The target is a phage tail protein from Leuconostoc, or possibly one domain of it.

Target sequence: MATKYGFVYIESNVTGREKAITLDNNSEYYGVQSGSPSLITITGRCNIYPEWQIIQDGAVVGKAKFSLYLADNQRLIVSSYPEDQYARVYNTDGTFSDVSQLADFSVNNYLRVPEGTSTLLAYLDENAQLDVTFKEERLIV

Starting minibinder sequence: GPPPEEEENLVRETPDITITVRPDGSVTRTTETRYSLLGMEITEEEAEELRRRFPRDIRRRYSPAALAAALLAALAALRRR

The predicted pose of the binder on its target:
């Protein structure tokens, strides 16, 4: 399957702070809400405010931004699952802080992965790791 | 009361997709697919065989309770040596 972008950001990954990846979501149905819930995990060190957005068909379909920094191996986890929606910073010993109050209230922050092909564009410090997790639920009997 | 629509779909396939972007720019995609019958984990081979044995025209001949029983019986038969 060829990857399709509304924007191409591959060259910006050379700086280490802009990352663009293709999301392909073949989920058949997720109720009345569009798209699959996701977990976004950002693993520090991250010395800029982490920010990301999902783009589909040339339009931004969701944005997230948190006014925080991550130390080495701290993890920001943002869940858009409706039964378990949260934003937390986990330390390496497994303790965590609720950081939902640090979200940019002008954007939706808890992003669902839309059906079909989309692009996730993230602005993270060069040493940060990004993990995107979502489910493609299908019913076969 | 009547069962919710999702309770009538007794075998589920759930790919759990993780995309990791590392600091060096490398990207990996992993997929862990789980299959279940009525919440019980089954193998991919079992799920595929149940799909073959119970196409829509066969499934529509069962009440929901009878279909669940038939699927469980078929699973038990698949698991015998």
């Amino acid at each position: 399957m060829a990857t399709k972008y509304g924007f191409v950001y591959i060259e910006s990954n050379v700086t280490g702070r802009e990352k663009a990846i293709t999301l392909d979501n073949n989920s058949e149905y997720y109720g009345v809400q569009s798209g699959s819930p996701s977990l976004i995990t950002i693993t520090g060190r991250c010395n800029i405010y982490p920010e990301w957005q999902i783009i589909q068909d040339g339009a931004v379909v969701g944005k997230a931004k948190f006014s925080l920094y991550l130390a080495d191996n701290q993890r920001l986890i943002v869940s858009s699952y409706p039964e378990d929606q949260y934003a937390r910073v986990y330390n390496t010993d497994g303790t965590f802080s609720d950081v939902s109050q640090l979200a940019d209230f002008s954007v939706n922050n808890y992003l669902r992965v839309p059906e079909g092909t989309s692009t996730l564009l993230a602005y993270l410090d060069e040493n940060a790791q990004l993990d995107v997790t979502f489910k493609e639920e299908r019913l076969i009997v | 009361g009547p069962p919710p629509e999702e309770e009538e779909n007794l075998v589920r396939e759930t790919p759990d997709i993780t995309i990791t972007v590392r600091p060096d720019g490398s990207v990996t995609r992993t997929t862990e697919t789980r299959y279940s019958l009525l919440g019980m984990e089954i193998t991919e081979e079992e799920a595929e065989e149940l799909r073959r044995r119970f196409p829509r025209d066969i499934r529509r001949r069962y009440s929901p309770a009878a279909l669940a029983a038939a699927l469980l019986a078929a699973l038990a038969a698949l698991r015998r040596r």

However plausible they seem, all structures and binding effects described here are computed, not measured.

## Position 9

What happens when Asn9, in the binder's first helix, changes to Asp? The mutation is predicted to be tolerated, with no real gain, so the starting design stays. Both side chains rest against target Leu139, and their similar shape probably matters more here than charge.

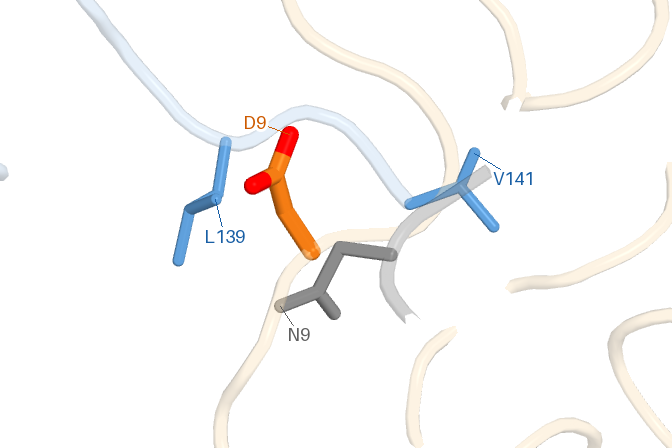
Asn9 to Asp near target Leu139 and Val141, with the old side chain gray, the new one orange and target residues blue. Here and below, any dashes link polar atoms that lie close in one sampled model; a bond that most other predictions lack is treated as absent in the text.

## Position 19

How does Ile19 to Tyr, in the binder's first strand, fare? It outperforms the starting design in silico and is carried forward. Tyr keeps the backbone hydrogen bonding to target Val132 and the contact with Ile21, while also reaching target Leu23 and Phe134 and hydrogen bonding to the backbone of Asp24.

The pose shifts too: binder Thr28 meets target Tyr9, and binder Arg29 gains a salt bridge to target Glu136. The benefit could come from this repositioning as well as from the ring.

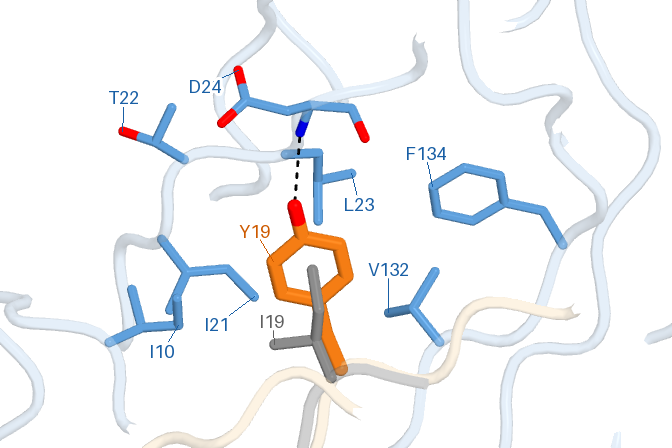
Ile19 to Tyr among target Ile21, Leu23, Asp24, Val132 and Phe134.

## Positions 2, 21 and 33

What about Pro2 to Asn near the binder's start, Val21 to Leu in its first strand and Thr33 to Leu in its second? This mutant is a poorer predicted binder than the best design so far and is dropped. Leu21 keeps its backbone pairing with target Leu130 but loses Val's side-chain contacts with target Val14 and Leu130. Leu33 adds contact with target Lys4, and position 2 only grazes the target either way. A poorer fit at 21 is plausible, though not isolated.

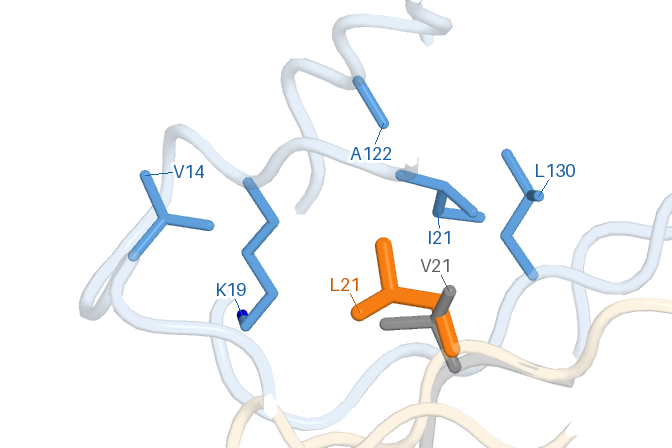
Val21 to Leu near target Val14, Lys19, Ile21 and Leu130.

## Positions 10, 11 and 22

How does the binder respond to Leu10 to Lys, just before the first strand, with Val11 to Lys and Arg22 to Glu within it? Predicted affinity falls sharply, and the mutant is discarded. No reliable bound arrangement emerges, so its contacts are unknown. Previously, Leu10 and Val11 hydrogen bonded to the backbone at the target's C-terminus, Val11 nestled against target Ile140 and Val141, and Arg22 only brushed target Gln129. Charges beside that hydrophobic tip may be the problem.

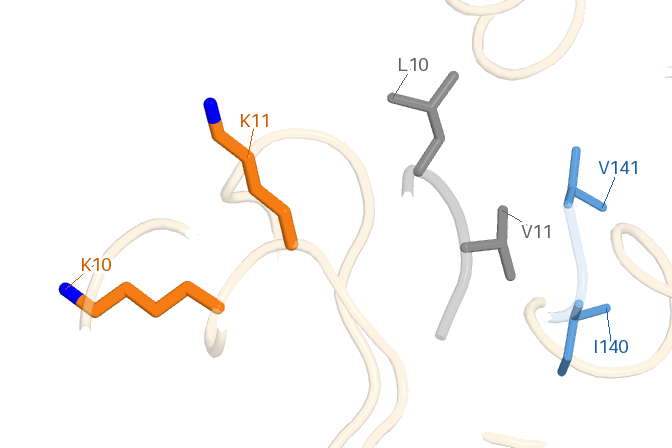
Leu10 to Lys and Val11 to Lys near target Ile140 and Val141, with the mutant laid onto the earlier pose.

## Position 15

What does Pro15 to Ser do, midway along the first strand? It is predicted to be advantageous and becomes the best design so far. Ser gives up Pro's side-chain contacts with target Glu136 and Arg138 but retains backbone bonding to Glu136. Elsewhere, binder Pro3 meets target Tyr30 and binder Arg51 meets target Val141. Proline lacks a backbone NH and restricts strand geometry, so removing it may ease pairing.

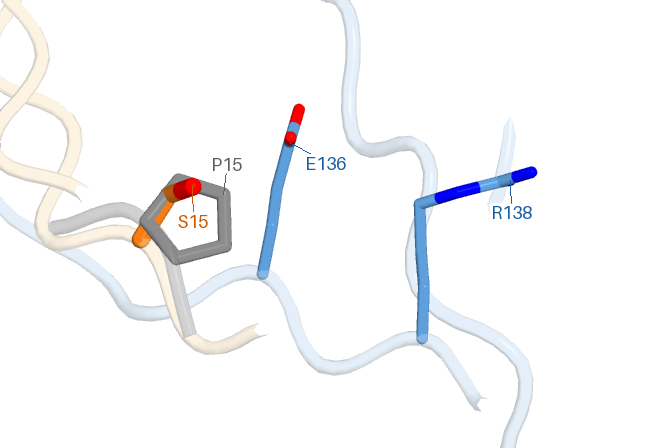
Pro15 to Ser beside target Glu136 and Arg138.

## Positions 7, 10 and 40

What follows from Glu7 to Tyr in the first helix, with Leu10 to Gly and Met40 to Glu in loops? The mutant is predicted to bind better, and all three mutations are kept. Glu7 had no lasting contact, whereas Tyr7 lies against target Tyr29, Glu137 and Arg138 and hydrogen bonds to Glu137. Gly10 loses the backbone bond to target Val141, and position 40 stays clear of the target. The new ring is the likeliest contributor, although it is not tested alone.

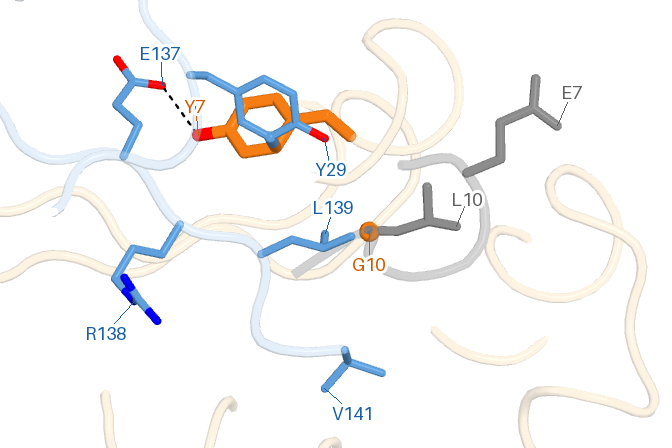
Glu7 to Tyr and Leu10 to Gly near target Tyr29, Glu137, Arg138 and Val141, with the old binder laid onto the new pose.

## Position 4

Does Pro4 to Glu, in the first helix, matter? Predicted affinity holds about level, and Pro stays. Pro only skims target Tyr29, and Glu makes no persistent contact, so little seems to be at stake.

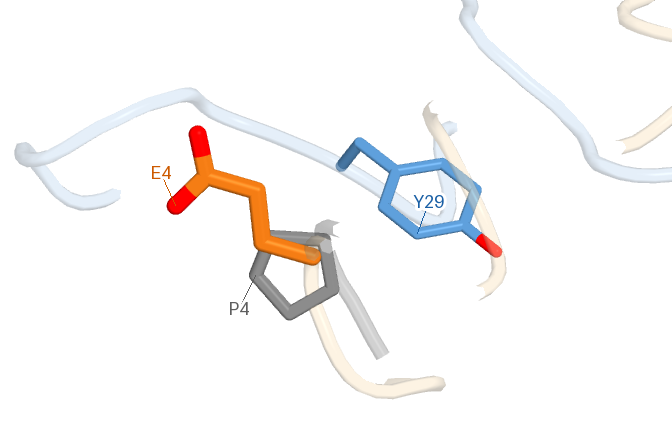
Pro4 to Glu near target Tyr29.

## Positions 11, 19 and 41

What if Val11 to Ala and Tyr19 to Val, in the first strand, accompany Glu41 to Lys in a loop? The mutant underperforms in silico and is set aside. Ala11 holds target Ile140 but lets go of Val141. Val19 loses target Ile10, Leu23, Phe134 and the Asp24 hydrogen bond, while Lys41 loses target Ala2. The pose also shifts, and binder Tyr7 parts from target Glu137. Any of these losses could contribute.

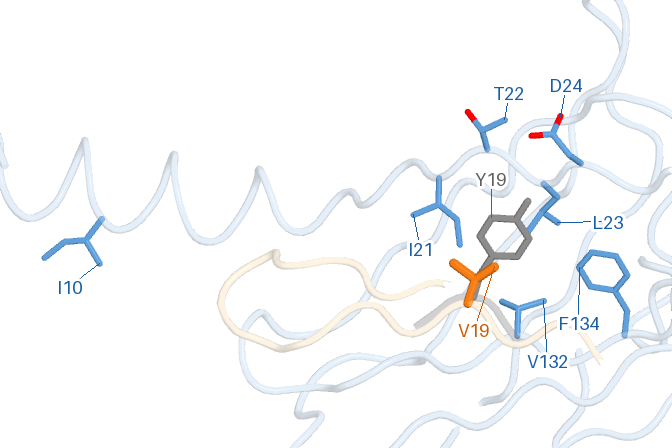
Tyr19 to Val among target Ile10, Ile21, Leu23, Asp24 and Phe134.

## Position 60

How about Arg60 to Ser in the third helix? The mutant is an equally good predicted binder, near enough, and is not adopted. Neither residue engages the target, which probably explains the indifference.

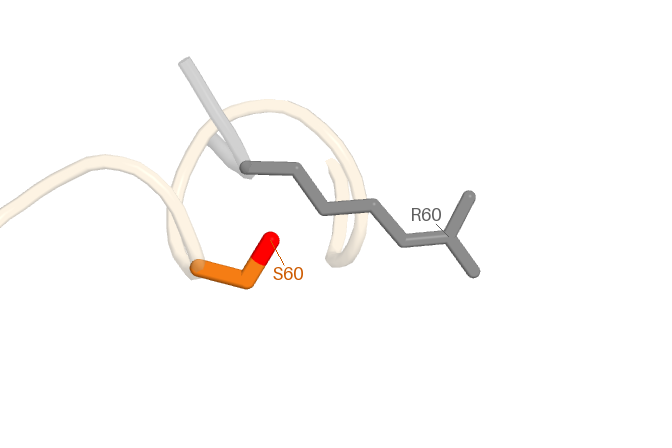
Arg60 to Ser, with no target residue close enough to draw.

## Position 59

Is the answer different for Arg59 to His, next door? This too is predicted to be tolerated, and Arg is retained. Both residues touch target Val141, and His adds a hydrogen bond to its backbone. An extra hydrogen bond need not pay, perhaps because it replaces one to water.

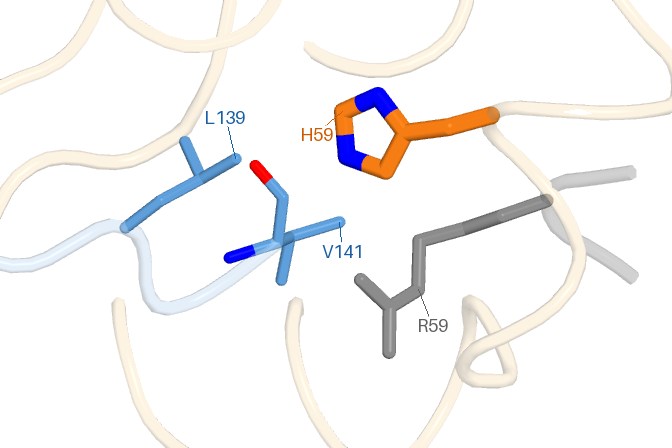
Arg59 to His near target Leu139 and Val141, with the old binder laid onto the new pose.

## Position 63

What does Ser63 to Pro do in a binder loop? It performs about the same in silico and is left behind. The position is off the interface before and after, and the loop apparently accommodates proline.

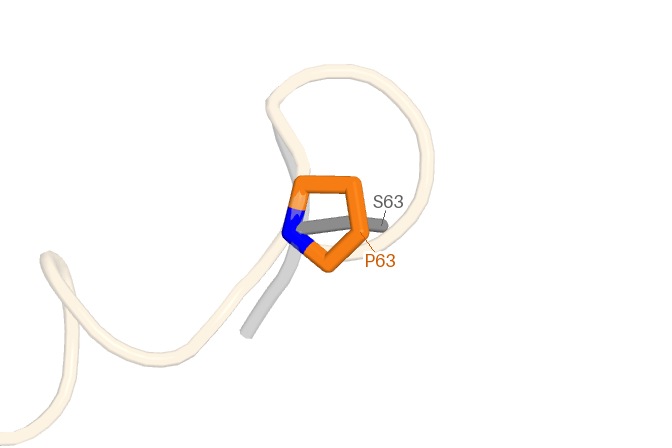
Ser63 to Pro, with the old binder laid onto the new pose and no target residue near enough to show.

## Position 19 again

What happens with Tyr19 to Asn on its own? Predicted affinity is essentially unchanged, and Tyr stays. Asn keeps target Ile21 and the Val132 backbone pairing but loses target Ile10, Leu23, Phe134 and the Asp24 bond. The contacts do not explain why this costs so little. The ring appears dispensable at this stage, which cautions against blaming Val19 alone for the earlier decline.

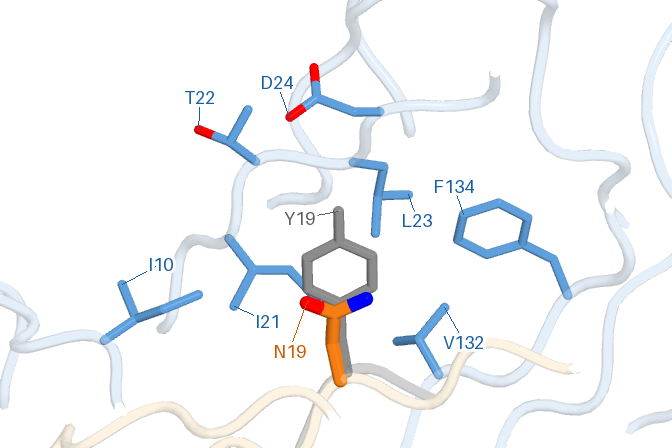
Tyr19 to Asn among target Ile21, Leu23, Asp24, Val132 and Phe134.

## Positions 3, 18 and 51

How do Pro3 to Ser near the start, Thr18 to Glu in the first strand and Arg51 to Lys in the second helix fare together? Predicted affinity rises, making this the best design so far. Position 3 stays off the target, and Lys51 touches target Val141 as Arg did. Glu18 trades a hydrogen bond to target Thr133 for simple contact and sits near the like-charged target Asp131, which hardly explains a gain. New contacts from binder Val27 to target Ser12 and binder Thr43 to target Ala2 may help, though other backbone bonds are lost.

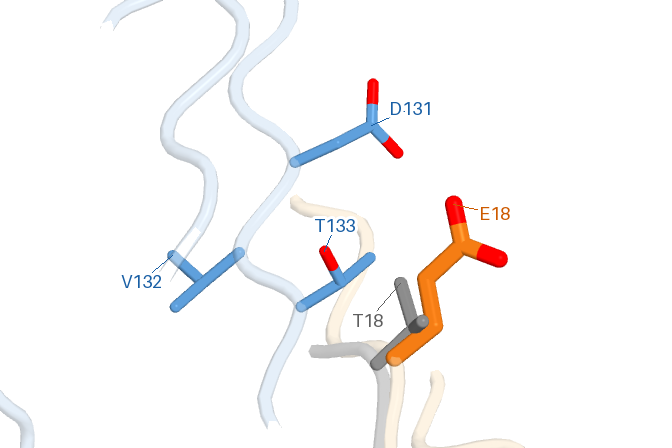
Thr18 to Glu beside target Asp131 and Thr133.

## Positions 34, 47 and 51

What comes of Arg34 to Ala in the second strand, with Ala47 to Leu and Lys51 to Leu in the second helix? The combination is predicted to be damaging and is not kept. Ala34 escapes the like-charged target Lys135 but loses target Thr3. Leu47 gains firmer contact with target Ile140, and Leu51 still meets target Val141. Binder Thr43 also loses target Ala2, so a looser hold on the target's N-terminus may outweigh the added hydrophobic contact.

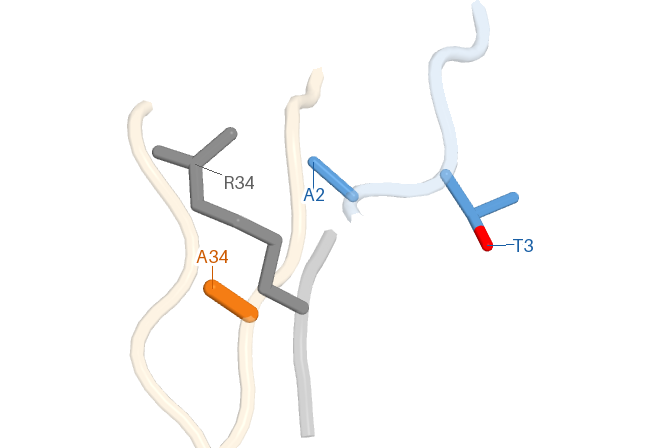
Arg34 to Ala near target Ala2 and Thr3.

## Position 13

What is the effect of Glu13 to Ser in the first strand? The mutant is predicted to bind about as well, and Glu remains. The salt bridge to target Arg138 disappears, but backbone pairing with Arg138 and contact with target Ile140 survive. The backbone seems to matter more here than the charge.

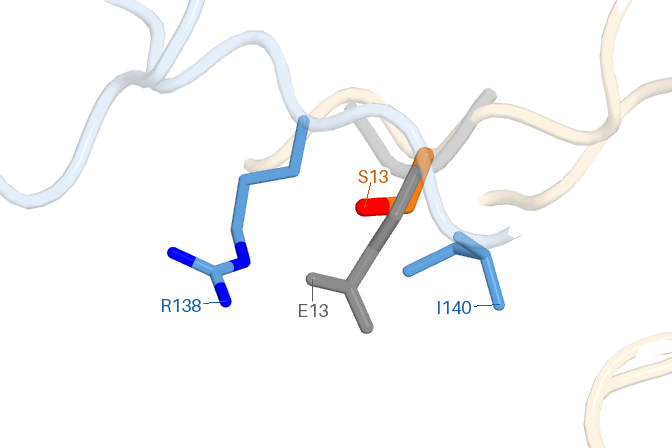
Glu13 to Ser beside target Arg138 and Ile140.

## Positions 16, 18 and 44

How do Asp16 to Trp and Glu18 to Thr in the first strand combine with Glu44 to Trp in the second helix? They are predicted to be tolerated but bring no advance, and are not adopted. Trp16 and Trp44 lie against target Lys135 and Lys4 respectively, replacing salt bridges, while Thr18 recovers its hydrogen bond to target Thr133. Rings resting on lysine's hydrocarbon stem may compensate for the lost charge pairs.

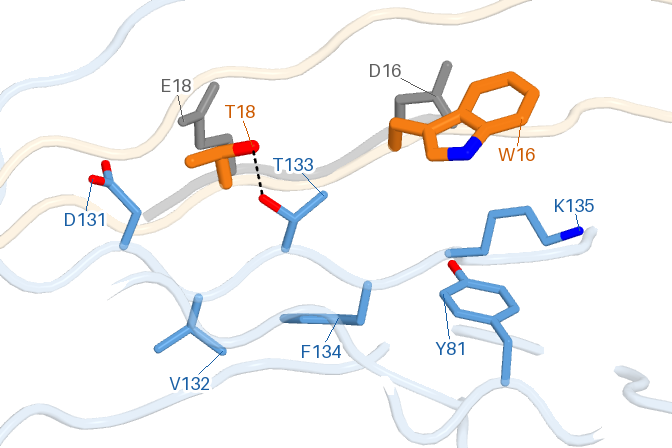
Asp16 to Trp and Glu18 to Thr near target Asp131, Thr133 and Lys135.

## Positions 12, 23 and 29

What about Arg12 to Tyr in the first strand, Pro23 to Met in the following loop and Arg29 to Asp in the second strand? This mutant is a far poorer predicted binder and is dropped. Tyr12 gains target Leu139, where Arg only brushed Arg138. Met23 exchanges target Asn127 for a broad patch including Lys19, Leu124 and Ala128.

Asp29, however, loses everything Arg provided: backbone pairing with target Val8, contact with Ile10, a hydrogen bond to the Asp24 backbone and the Glu136 salt bridge. Reversing the charge near acidic target residues is a likely cause, though not an isolated one.

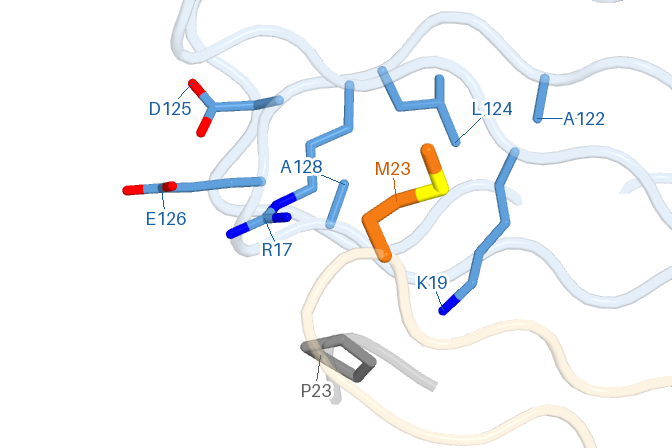
Pro23 to Met near target Arg17, Lys19, Leu124, Glu126 and Ala128.

## Positions 15, 18 and 34

What do the strand mutations Ser15 to Thr, Glu18 to Tyr and Arg34 to Lys achieve? Predicted affinity stays much the same, so they are not carried forward. Thr15 preserves backbone bonding to target Glu136, Tyr18 still touches target Thr133, and Lys34 still touches target Thr3. The like-charge encounters with target Asp131 and Lys135 vanish without benefit, suggesting they cost little.

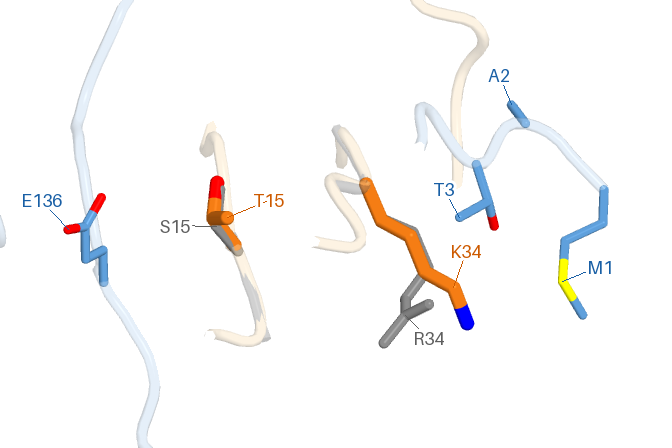
Ser15 to Thr and Arg34 to Lys near target Ala2, Thr3 and Glu136.

## The resulting design

The best design overall carries Pro3 to Ser, Glu7 to Tyr, Leu10 to Gly, Pro15 to Ser, Thr18 to Glu, Ile19 to Tyr, Met40 to Glu and Arg51 to Lys. It is predicted to bind far better than the start, with a confidently modelled interface.

Final sequence: GPSPEEYENGVRETSDIEYTVRPDGSVTRTTETRYSLLGEEITEEEAEELKRRFPRDIRRRYSPAALAAALLAALAALRRR

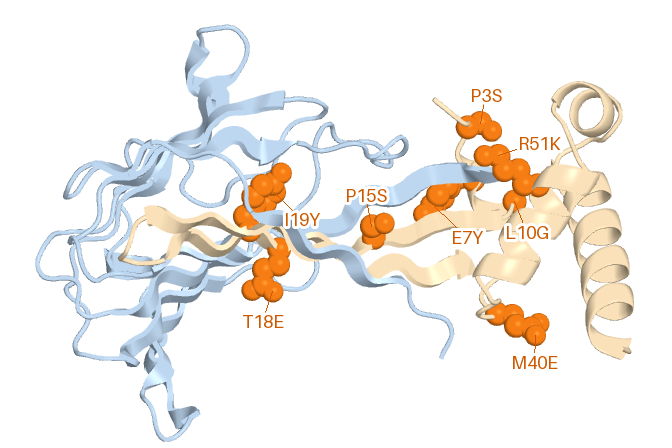
The whole final complex, with the target pale blue, the binder pale orange and mutated side chains as orange spheres.

## What this target wants

The predictions favor two binder strands that pair with the target's backbone, one along target Leu130 to Val141 and the other along target Lys4 to Ile10. On the binder, they favor Val at 11 against the target's hydrophobic tip, Val at 21, and Ser or Thr over Pro at 15. Arg29 suits target Glu136, and a long side chain at 34 reaches target Thr3. Tyr is favored at 7 and beats Ile at 19, although Asn later does about as well there. Support for 7, 11, 21, 29 and 34 comes only from combined mutations.

The salt bridges at binder 13, 16 and 44 appear replaceable, and positions 4, 18, 60 and 63 look permissive. The predictions argue against lysines at 10 and 11, an acid at 29, and adding hydrophobic contact at the expense of strand pairing.